# Shaping a nanobody against a nucleotidyltransferase domain

A phenylalanine on one of the target's strands anchors this site, with hydrophobic neighbours close by and charged residues around the rim. The target is a nucleotidyltransferase domain-containing protein from Eubacteriales, and the binder is a 126-residue nanobody. Every structure and binding effect described here comes from computation, and none has been measured.

Target sequence: MMFGINKKILDEIVYILSTDENIVNAYIFGSRARGDFKDYSDIDIALFVEDGNRSSTIAVDINEINCIYKFDIVMIKESTTKELLDNIRRDGVKIYQRS

Starting nanobody: QVQLVESGGGSVQAGGSLRLSCAASGNIDDIYTMGWFRQAPGKEREGVAALITGFDATYYADSVKGRFTVSLDNAKNTVYLQMNSLKPEDTALYYCAASDDFLGSSPNKEEKYAYWGQGTQVTVSA

In silico complex, binder last:
Amino acid sequence: MMFGINKKILDEIVYILSTDENIVNAYIFGSRARGDFKDYSDIDIALFVEDGNRSSTIAVDINEINCIYKFDIVMIKESTTKELLDNIRRDGVKIYQRS
Amino acid sequence: QVQLVESGGGSVQAGGSLRLSCAASGNIDDIYTMGWFRQAPGKEREGVAALITGFDATYYADSVKGRFTVSLDNAKNTVYLQMNSLKPEDTALYYCAASDDFLGSSPNKEEKYAYWGQGTQVTVSA
Repeated sequence: MMFGINKKILDEIVYILSTDENIVNAYIFGSRARGDFKDYSDIDIALFVEDGNRSSTIAVDINEINCIYKFDIVMIKESTTKELLDNIRRDGVKIYQRS
Repeated sequence: QVQLVESGGGSVQAGGSLRLSCAASGNIDDIYTMGWFRQAPGKEREGVAALITGFDATYYADSVKGRFTVSLDNAKNTVYLQMNSLKPEDTALYYCAASDDFLGSSPNKEEKYAYWGQGTQVTVSA
């Protein structure tokens, strides 16, 4: 069970990401990626996109998955702090890459 | 400061391949974006490919998608541009560039890159 996430739920997340051509790749970060999470820990997902100005339903679609997990979806933009980027760079685990 | 040194340019017939290298040195820990630009005779310099360091996020100009691949070797601090299926219109002086800013989805804006190499010539003959 990767990241403490049910495999079926992880597969649903990846499928949703694959439906949007604007998503370049995605990383799980934070405690779920480090392995020091608790059962109630949020699932933090960073999205790298090709066009930062394009609207997206990805966060809504992921949050509508029927599960007990709470998701925190972050779209990486030019305004994203270097501290956050460095945290993802250090600890993040890639879960999706556009083909 | 950051120094960038390109190599690997040369002459090749159409359909051939070349791999460009860009060795980076200096204060490279703060580099978030590395990119390749090119300038053909009589044309404006244009972005070719870019990579957000540490994230495998790569971006390509439409004219090179599927033919060119940008990659980074962290151990050698070297960015590569693998150029396959080369065409005469790929003939240009190719530059490596680096930015200490995260450029997001706009990595083709050359004014955002603070560090530049001297360029390496690629010539593709018909």

Numbering runs sequentially along each chain, without an antibody scheme. That phenylalanine is the target's F48, and with Y27, I76, L85 and I88 it forms a largely nonpolar patch. The binder covers it with F55 and A57 from CDR2 and F102 from CDR3. Nearby, binder D56 pairs with target K94, while Y32 in CDR1 lies along the target helix bearing K82, D86 and R89.

Each step makes substitutions in the binder and is compared with the current lead, the best design up to that point.

## Step 1: Y32E/T53V

In complex with the target, Y32E/T53V is predicted to enhance affinity, and it becomes the current lead. In CDR1, Y32 rested against target K82, L85 and R89 and hydrogen-bonded to D86. Glutamate instead forms salt bridges with K82 and R89, though it sits near the similarly charged D86. In CDR2, V53 makes a backbone hydrogen bond to R89, which threonine only grazed.

Elsewhere, binder D56 gains a backbone hydrogen bond to target Q97, and binder D101 loses its salt bridge to K82. An acid plausibly suits this mostly basic helix face, but the two substitutions share the credit.

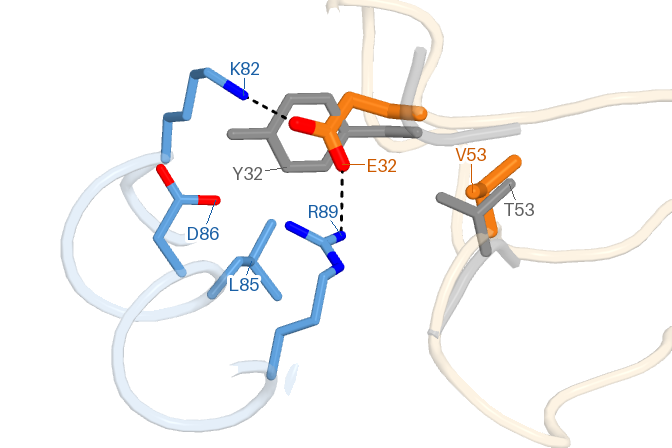
Y32E/T53V beside target K82, L85, D86 and R89, with old side chains in gray, new ones in orange and target residues in blue. The close-ups each come from a single predicted structure, whose polar contacts are dashed; the text goes by what most predictions agree on, which may be fewer bonds.

## Step 2: L103I/G104P

If I had to sum up L103I/G104P in a word, the prediction would be "better", so both carry forward. These CDR3 positions previously just brushed target E78. I103 makes no lasting contact, while P104 settles against K77 and E78. Proline adds nonpolar surface and restricts the backbone, which may steady the loop, although it is not tested alone.

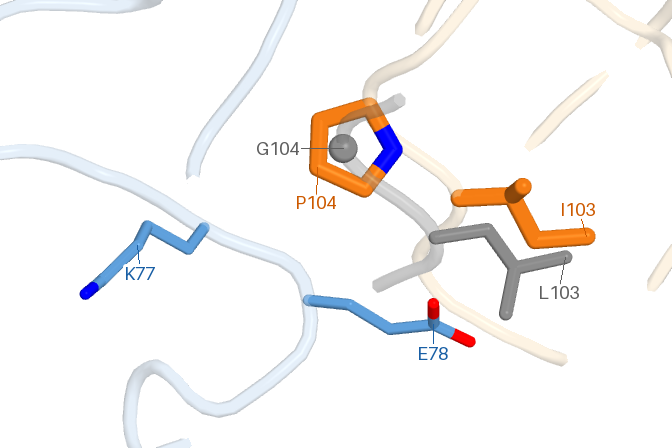
L103I/G104P with target K77 and E78.

## Step 3: F55M/D56E

The affinity forecast for F55M/D56E is a decline from the current lead. F55 lay against target Y27, F48, I88 and R89. Methionine gains backbone hydrogen bonds to N25 and Y27 but no longer reaches I88. Its neighbour E56 keeps the K94 salt bridge and the backbone bond to N25, yet loses those to Y27 and Q97. Conserving hydrophobicity and charge seems insufficient here, perhaps because the shapes of the ring and the shorter acid also matter.

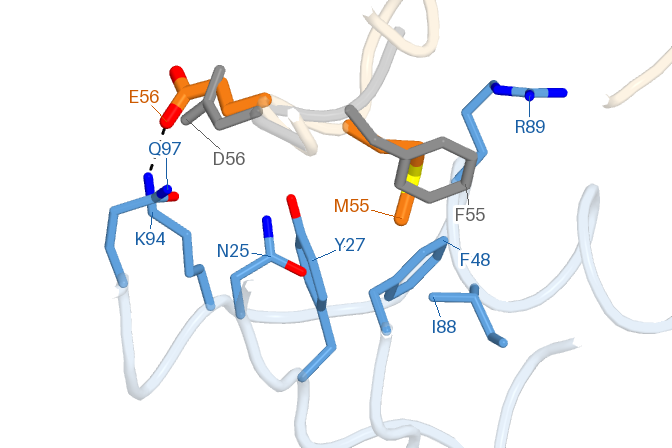
F55M/D56E among target N25, Y27, F48, I88, R89, K94 and Q97.

## Step 4: F102L/P104Y

Modelled binding under F102L/P104Y is preserved, and the current lead stays. F102 spanned target F48, I76, K77, E78 and L85, whereas leucine leaves F48 and only skims the rest. Y104 spreads beyond proline's footprint to V49, G52 and I76, with hydrogen bonds to I76 and E78. Binder I52 also meets F48, and binder Y59 bonds to the V49 backbone. The gains and losses may simply cancel.

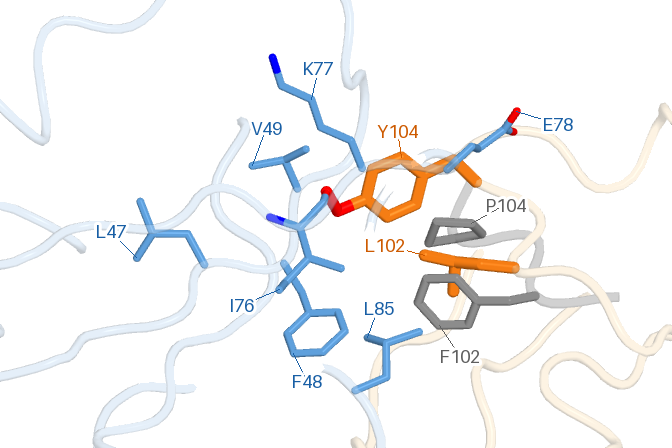
F102L/P104Y with target F48, V49, I76, K77, E78 and L85.

## Step 5: D56I/F102Y

The D56I/F102Y variant is expected to reduce affinity and is set aside. Isoleucine cannot form the salt bridge to target K94, and the backbone bonds from position 56 to N25, Y27 and Q97 fade too. Y102 keeps phenylalanine's contacts apart from E78. Putting a hydrocarbon into a polar network looks like the larger cost, but the pair does not separate the effects.

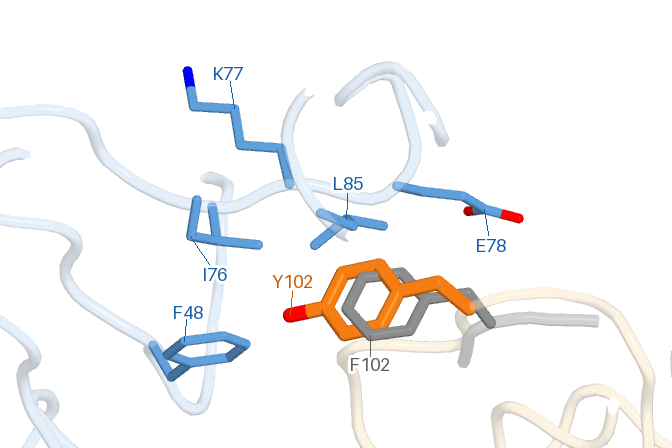
F102Y against target F48, I76, K77, E78 and L85.

## Step 6: V53K/F55P/S106G/K112L

V53K/F55P/S106G/K112L comes out much worse in predicted binding. The complex cannot be modelled reliably, so only the old contacts guide us. Proline removes the F55 ring from the nonpolar patch, lysine at 53 puts positive charge where valine approached target R89, and K112L removes a CDR3 salt bridge to target E78. S106 had only a marginal contact with target E50. Several of these changes could contribute.

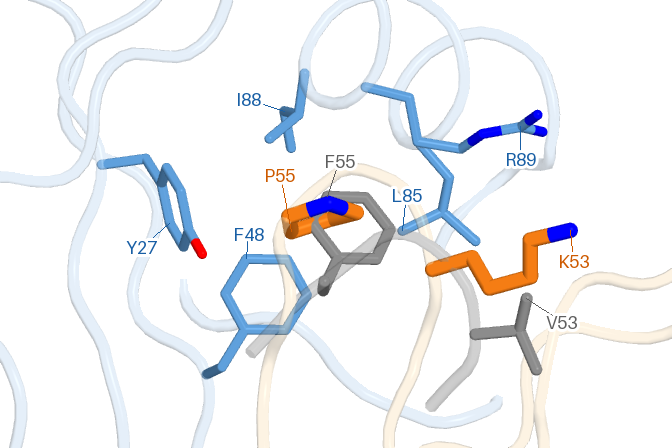
V53K/F55P with target Y27, F48, L85, I88 and R89.

## Step 7: D101R

For D101R, computed affinity shows no real departure from the current lead, which is retained. D101 in CDR3 has no persistent partner in this design, and arginine reaches target E78 to form a salt bridge. An exposed ion pair often gains little, because both partners must give up water and freedom of movement. That may be the case here.

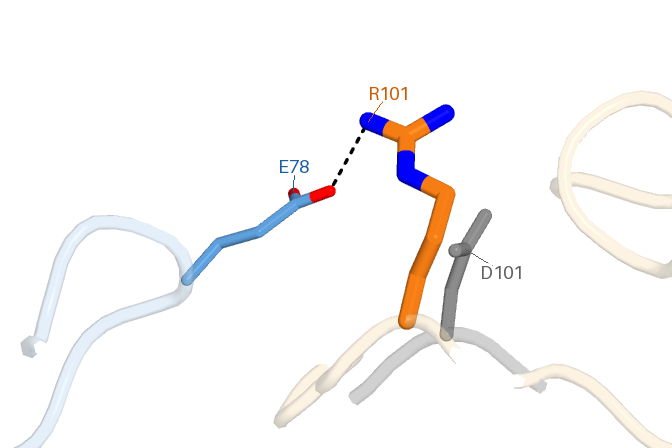
D101R and target E78.

## Step 8: S106L/P107W

With S106L/P107W, predicted binding holds about level, and neither substitution is kept. L106 trades serine's slight contact with target E50 for a backbone hydrogen bond to E78. Binder S105 also bonds to E78, but binder K112 loses its salt bridge there. Like the proline before it, W107 does not engage the target. This stretch of CDR3 appears to exchange contacts without a net gain.

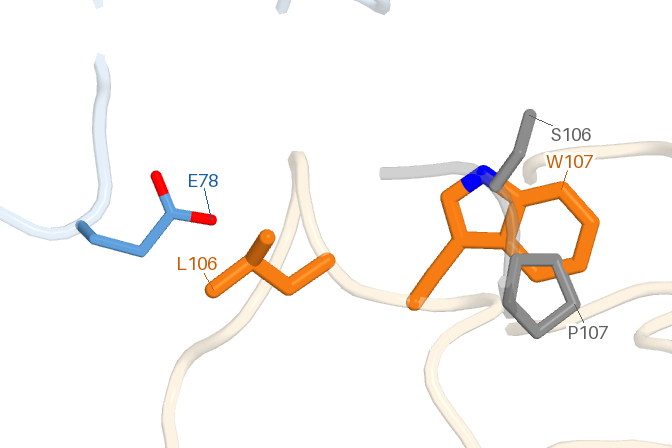
S106L/P107W near target E78, with the old binder superimposed on the new pose.

## Step 9: F55I/D56Q/T58W/S106N

In the modelled complex, F55I/D56Q/T58W/S106N reduces affinity sharply, so the current lead stands. I55 still contacts target Y27, F48 and R89 but misses I88. Uncharged Q56 loses the K94 salt bridge and the backbone hydrogen bonds. W58 and N106 remain as peripheral as the residues they replace.

Binder I52 gains contact with F48, but binder D62 and K65 now approach target E50 and R98 respectively, each facing its own charge. Weakened CDR2 contacts and this repulsion could both explain the drop.

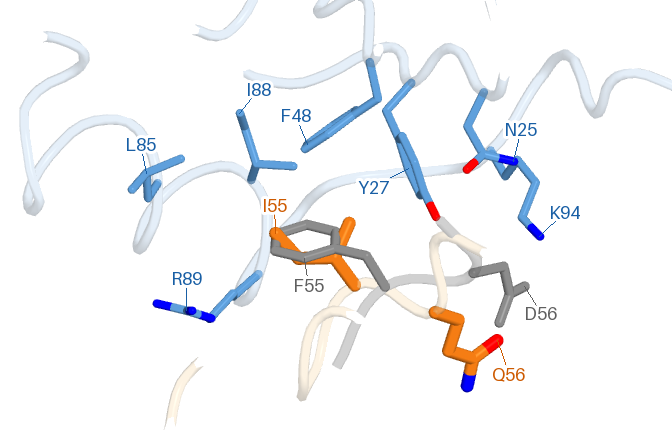
F55I/D56Q among target N25, Y27, F48, I88, R89 and K94.

## Step 10: F55I/Y59R/F102Y/K112D

My summary of the prediction for F55I/Y59R/F102Y/K112D is "far worse". No trustworthy arrangement of the complex emerges. The variant shrinks the side chain at 55, replaces the Y59 ring that lay against target V24 and E50, and adds a hydroxyl at 102. It also puts an acid where K112 paired with target E78, which could turn attraction into repulsion. The loss cannot be assigned to any one of them.

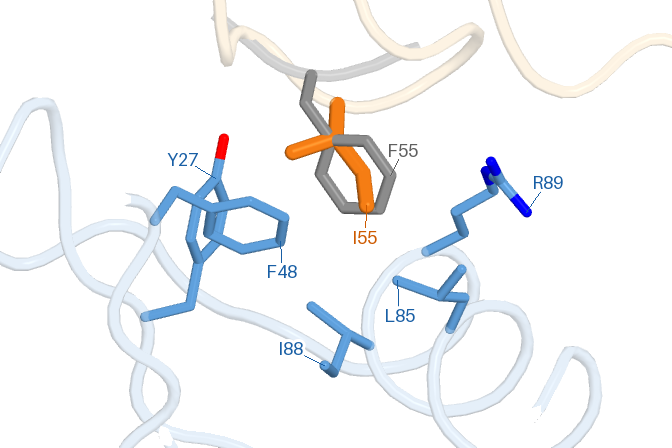
F55I with target Y27, F48, L85, I88 and R89.

## Step 11: D56G/Y59D

Expected affinity for D56G/Y59D falls steeply from the current lead, and the binder's placement is again uncertain. Glycine removes the carboxylate that paired with target K94 and may loosen the backbone that bonded to N25, Y27 and Q97. Aspartate at 59 replaces an aromatic ring with negative charge where the target presents E50. Changes confined to CDR2 are thus enough to undermine the modelled interface.

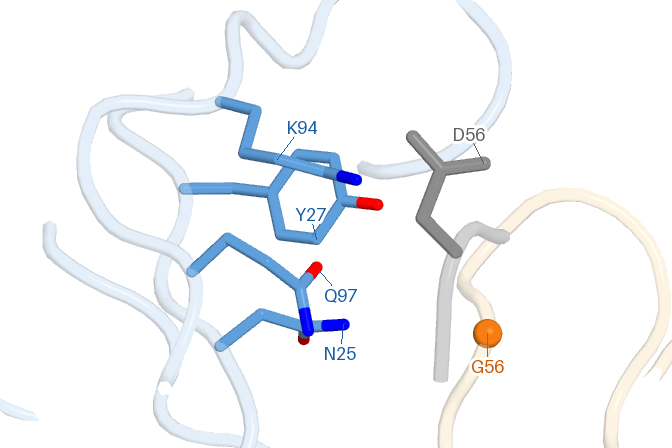
D56G with target N25, Y27, K94 and Q97.

## Step 12: A57G/S106N

Binding under A57G/S106N is predicted to be impaired, and the pair is dropped. The A57 methyl group touched target F48. Glycine loses that contact and only brushes V24 and N25, while binder D56 loses its bond to Q97. Position 106 stays at the fringe of target E50, so the contacts point toward A57G as the likelier cause.

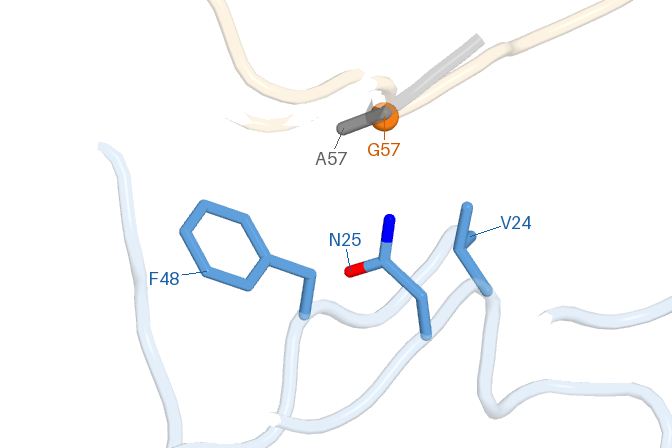
A57G near target V24, N25 and F48.

## Step 13: I103L

The I103L variant is computed to be affinity-neutral, leaving the current lead unchanged. Restoring the original leucine brings position 103 against target E78, which isoleucine did not hold. In this loop, the added contact makes no appreciable difference.

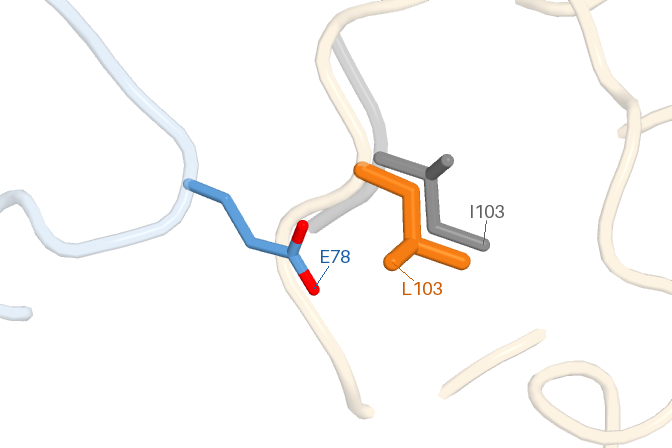
I103L beside target E78.

## Step 14: E32D/F55P/Y59D/S105I

If I had to sum up E32D/F55P/Y59D/S105I, it would be "much worse" in the prediction, with no dependable binding pose. The shorter acid at 32 may struggle to reach target R89, and isoleucine adds bulk where S105 grazed target E50. F55P and Y59D remove aromatic rings from CDR2. Both appeared in earlier large losses, which makes them suspects without isolating either.

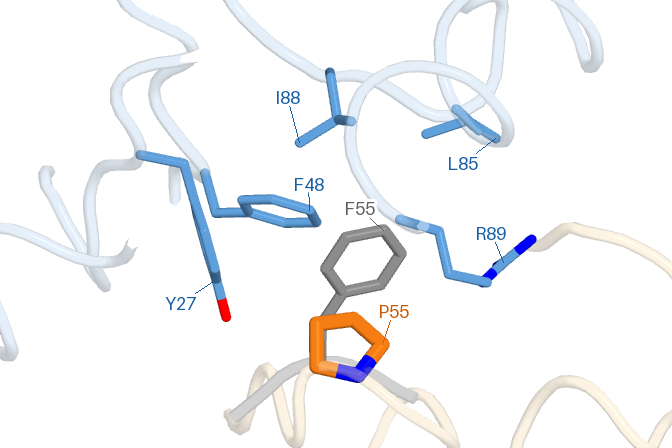
F55P with target Y27, F48, L85, I88 and R89, the variant being superimposed on the earlier design's pose.

## Step 15: T58Y/S106T

The affinity estimate for T58Y/S106T matches the current lead, and neither is adopted. Y58 only skirts target V24, Q97 and R98, much as threonine skirted V24 and R98. T106 loses a faint contact with target E50. Both positions seem to lie at the edge of the interface, where these changes matter little.

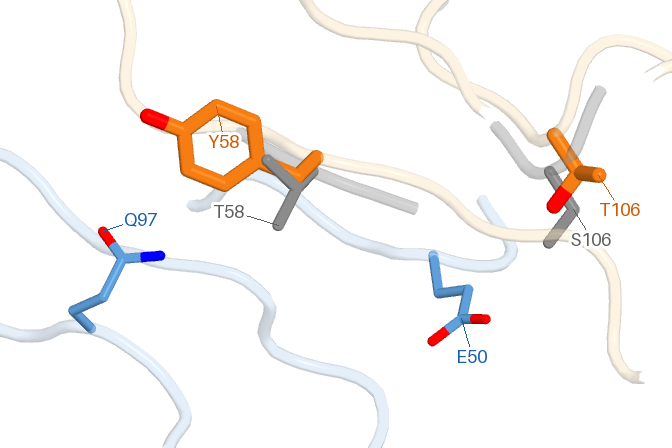
T58Y/S106T with target E50 and Q97.

## Step 16: F102P/I103L/S105G/N108S

Predicted binding under F102P/I103L/S105G/N108S is greatly improved, and this variant becomes the current lead. P102 covers less than phenylalanine did, keeping target E78 and L85. L103 leans on E78, which binder P104 releases. G105 forms a backbone-to-backbone hydrogen bond with target E50, where serine made only slight contact. Position 108 stays clear of the target.

Other loops adjust too: binder D30 pairs with target K82, E32 meets L85, and I52 meets F48. Proline's rigidity and glycine's wider range of backbone angles may together let the whole binder seat better. No single substitution earns the credit, and I103L alone was neutral.

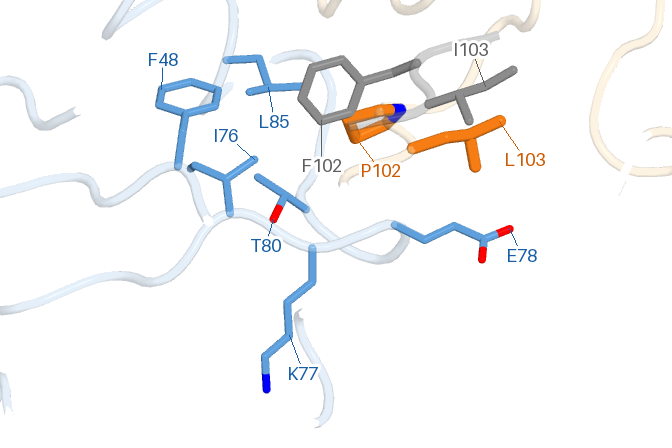
F102P/I103L with target F48, I76, K77, E78, T80 and L85.

## Step 17: L103F

For the bound nanobody, L103F is predicted to reduce affinity greatly, so leucine stays. The ring contacts target K77 instead of E78. Binder P102 also loses E78, D30 loses its K82 salt bridge, and E32 leaves L85. A new salt bridge between binder K65 and target E50 does not compensate. Since leucine and isoleucine were interchangeable earlier, the larger, rigid ring probably disturbs how the remodelled loop sits.

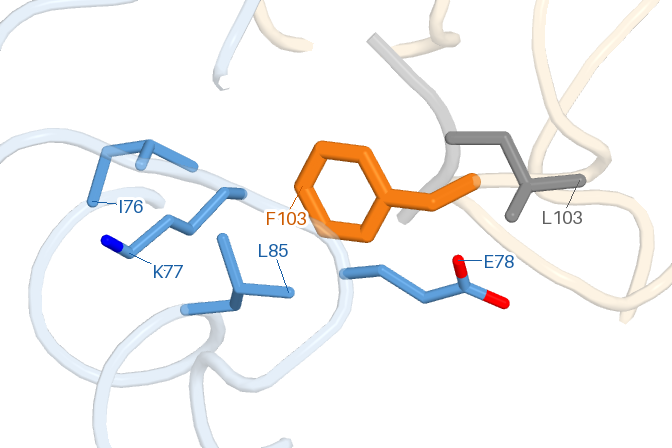
L103F with target I76, K77, E78 and L85.

## Step 18: D101R

On this background, the forecast for D101R is an improvement over the current lead, and it is kept. D101 now sits close to target E78, acid against acid. Arginine removes that repulsion, lies along E78 and hydrogen-bonds to its backbone, while binder P104 gains contact with target V49. The same substitution was neutral in step 7, when D101 had no such neighbour, so its value seems to depend on the surrounding loop.

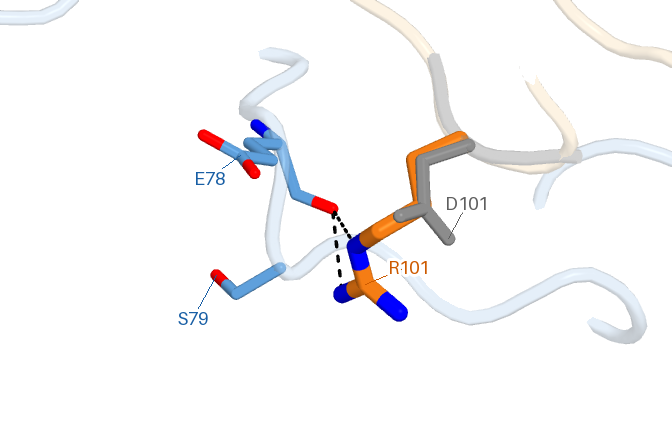
D101R beside target E78 and S79.

## What this target wants from a binder

The best design overall comes from step 18. It carries Y32E/T53V/D101R/F102P/G104P/S105G/N108S, has a confidently modelled interface, and is predicted to bind far better than the start.

Final nanobody: QVQLVESGGGSVQAGGSLRLSCAASGNIDDIETMGWFRQAPGKEREGVAALIVGFDATYYADSVKGRFTVSLDNAKNTVYLQMNSLKPEDTALYYCAASDRPLPGSPSKEEKYAYWGQGTQVTVSA

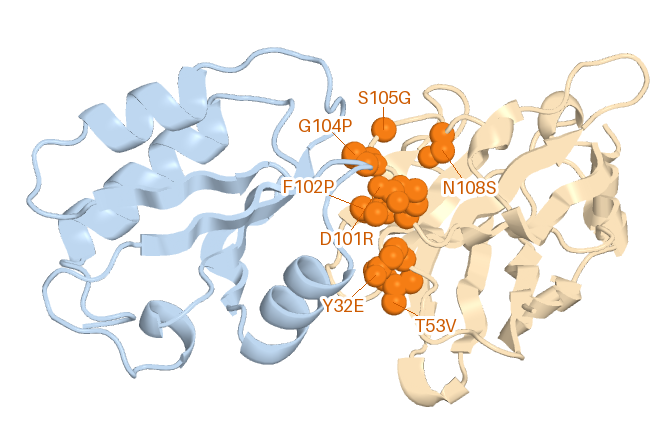
The whole final complex, with the target in pale blue, the binder in pale orange and side chains that differ from the start as orange spheres.

The predictions favor a largely conserved CDR2. Binder F55 covers target Y27, F48, L85, I88 and R89, with I52 and A57 also meeting F48. D56 supplies a short acid for target K94, and Y59 an aromatic ring against V49 and E50. Every variant altering 55, 56, 57 or 59 fares worse, though always alongside other substitutions.

In CDR1, they favor glutamate at 32, facing target R89. In CDR3, they favor prolines at 102 and 104, an aliphatic residue at 103, and glycine at 105, whose backbone meets target E50. Around target E78, they favor R101 in the remodelled loop, with K112 supplying the salt bridge.

The predictions argue against phenylalanine at 103, acids beside target E50 or E78, and stripping the rings or the acid from CDR2. Added bulk at 58, 106 or 107 brings no predicted benefit.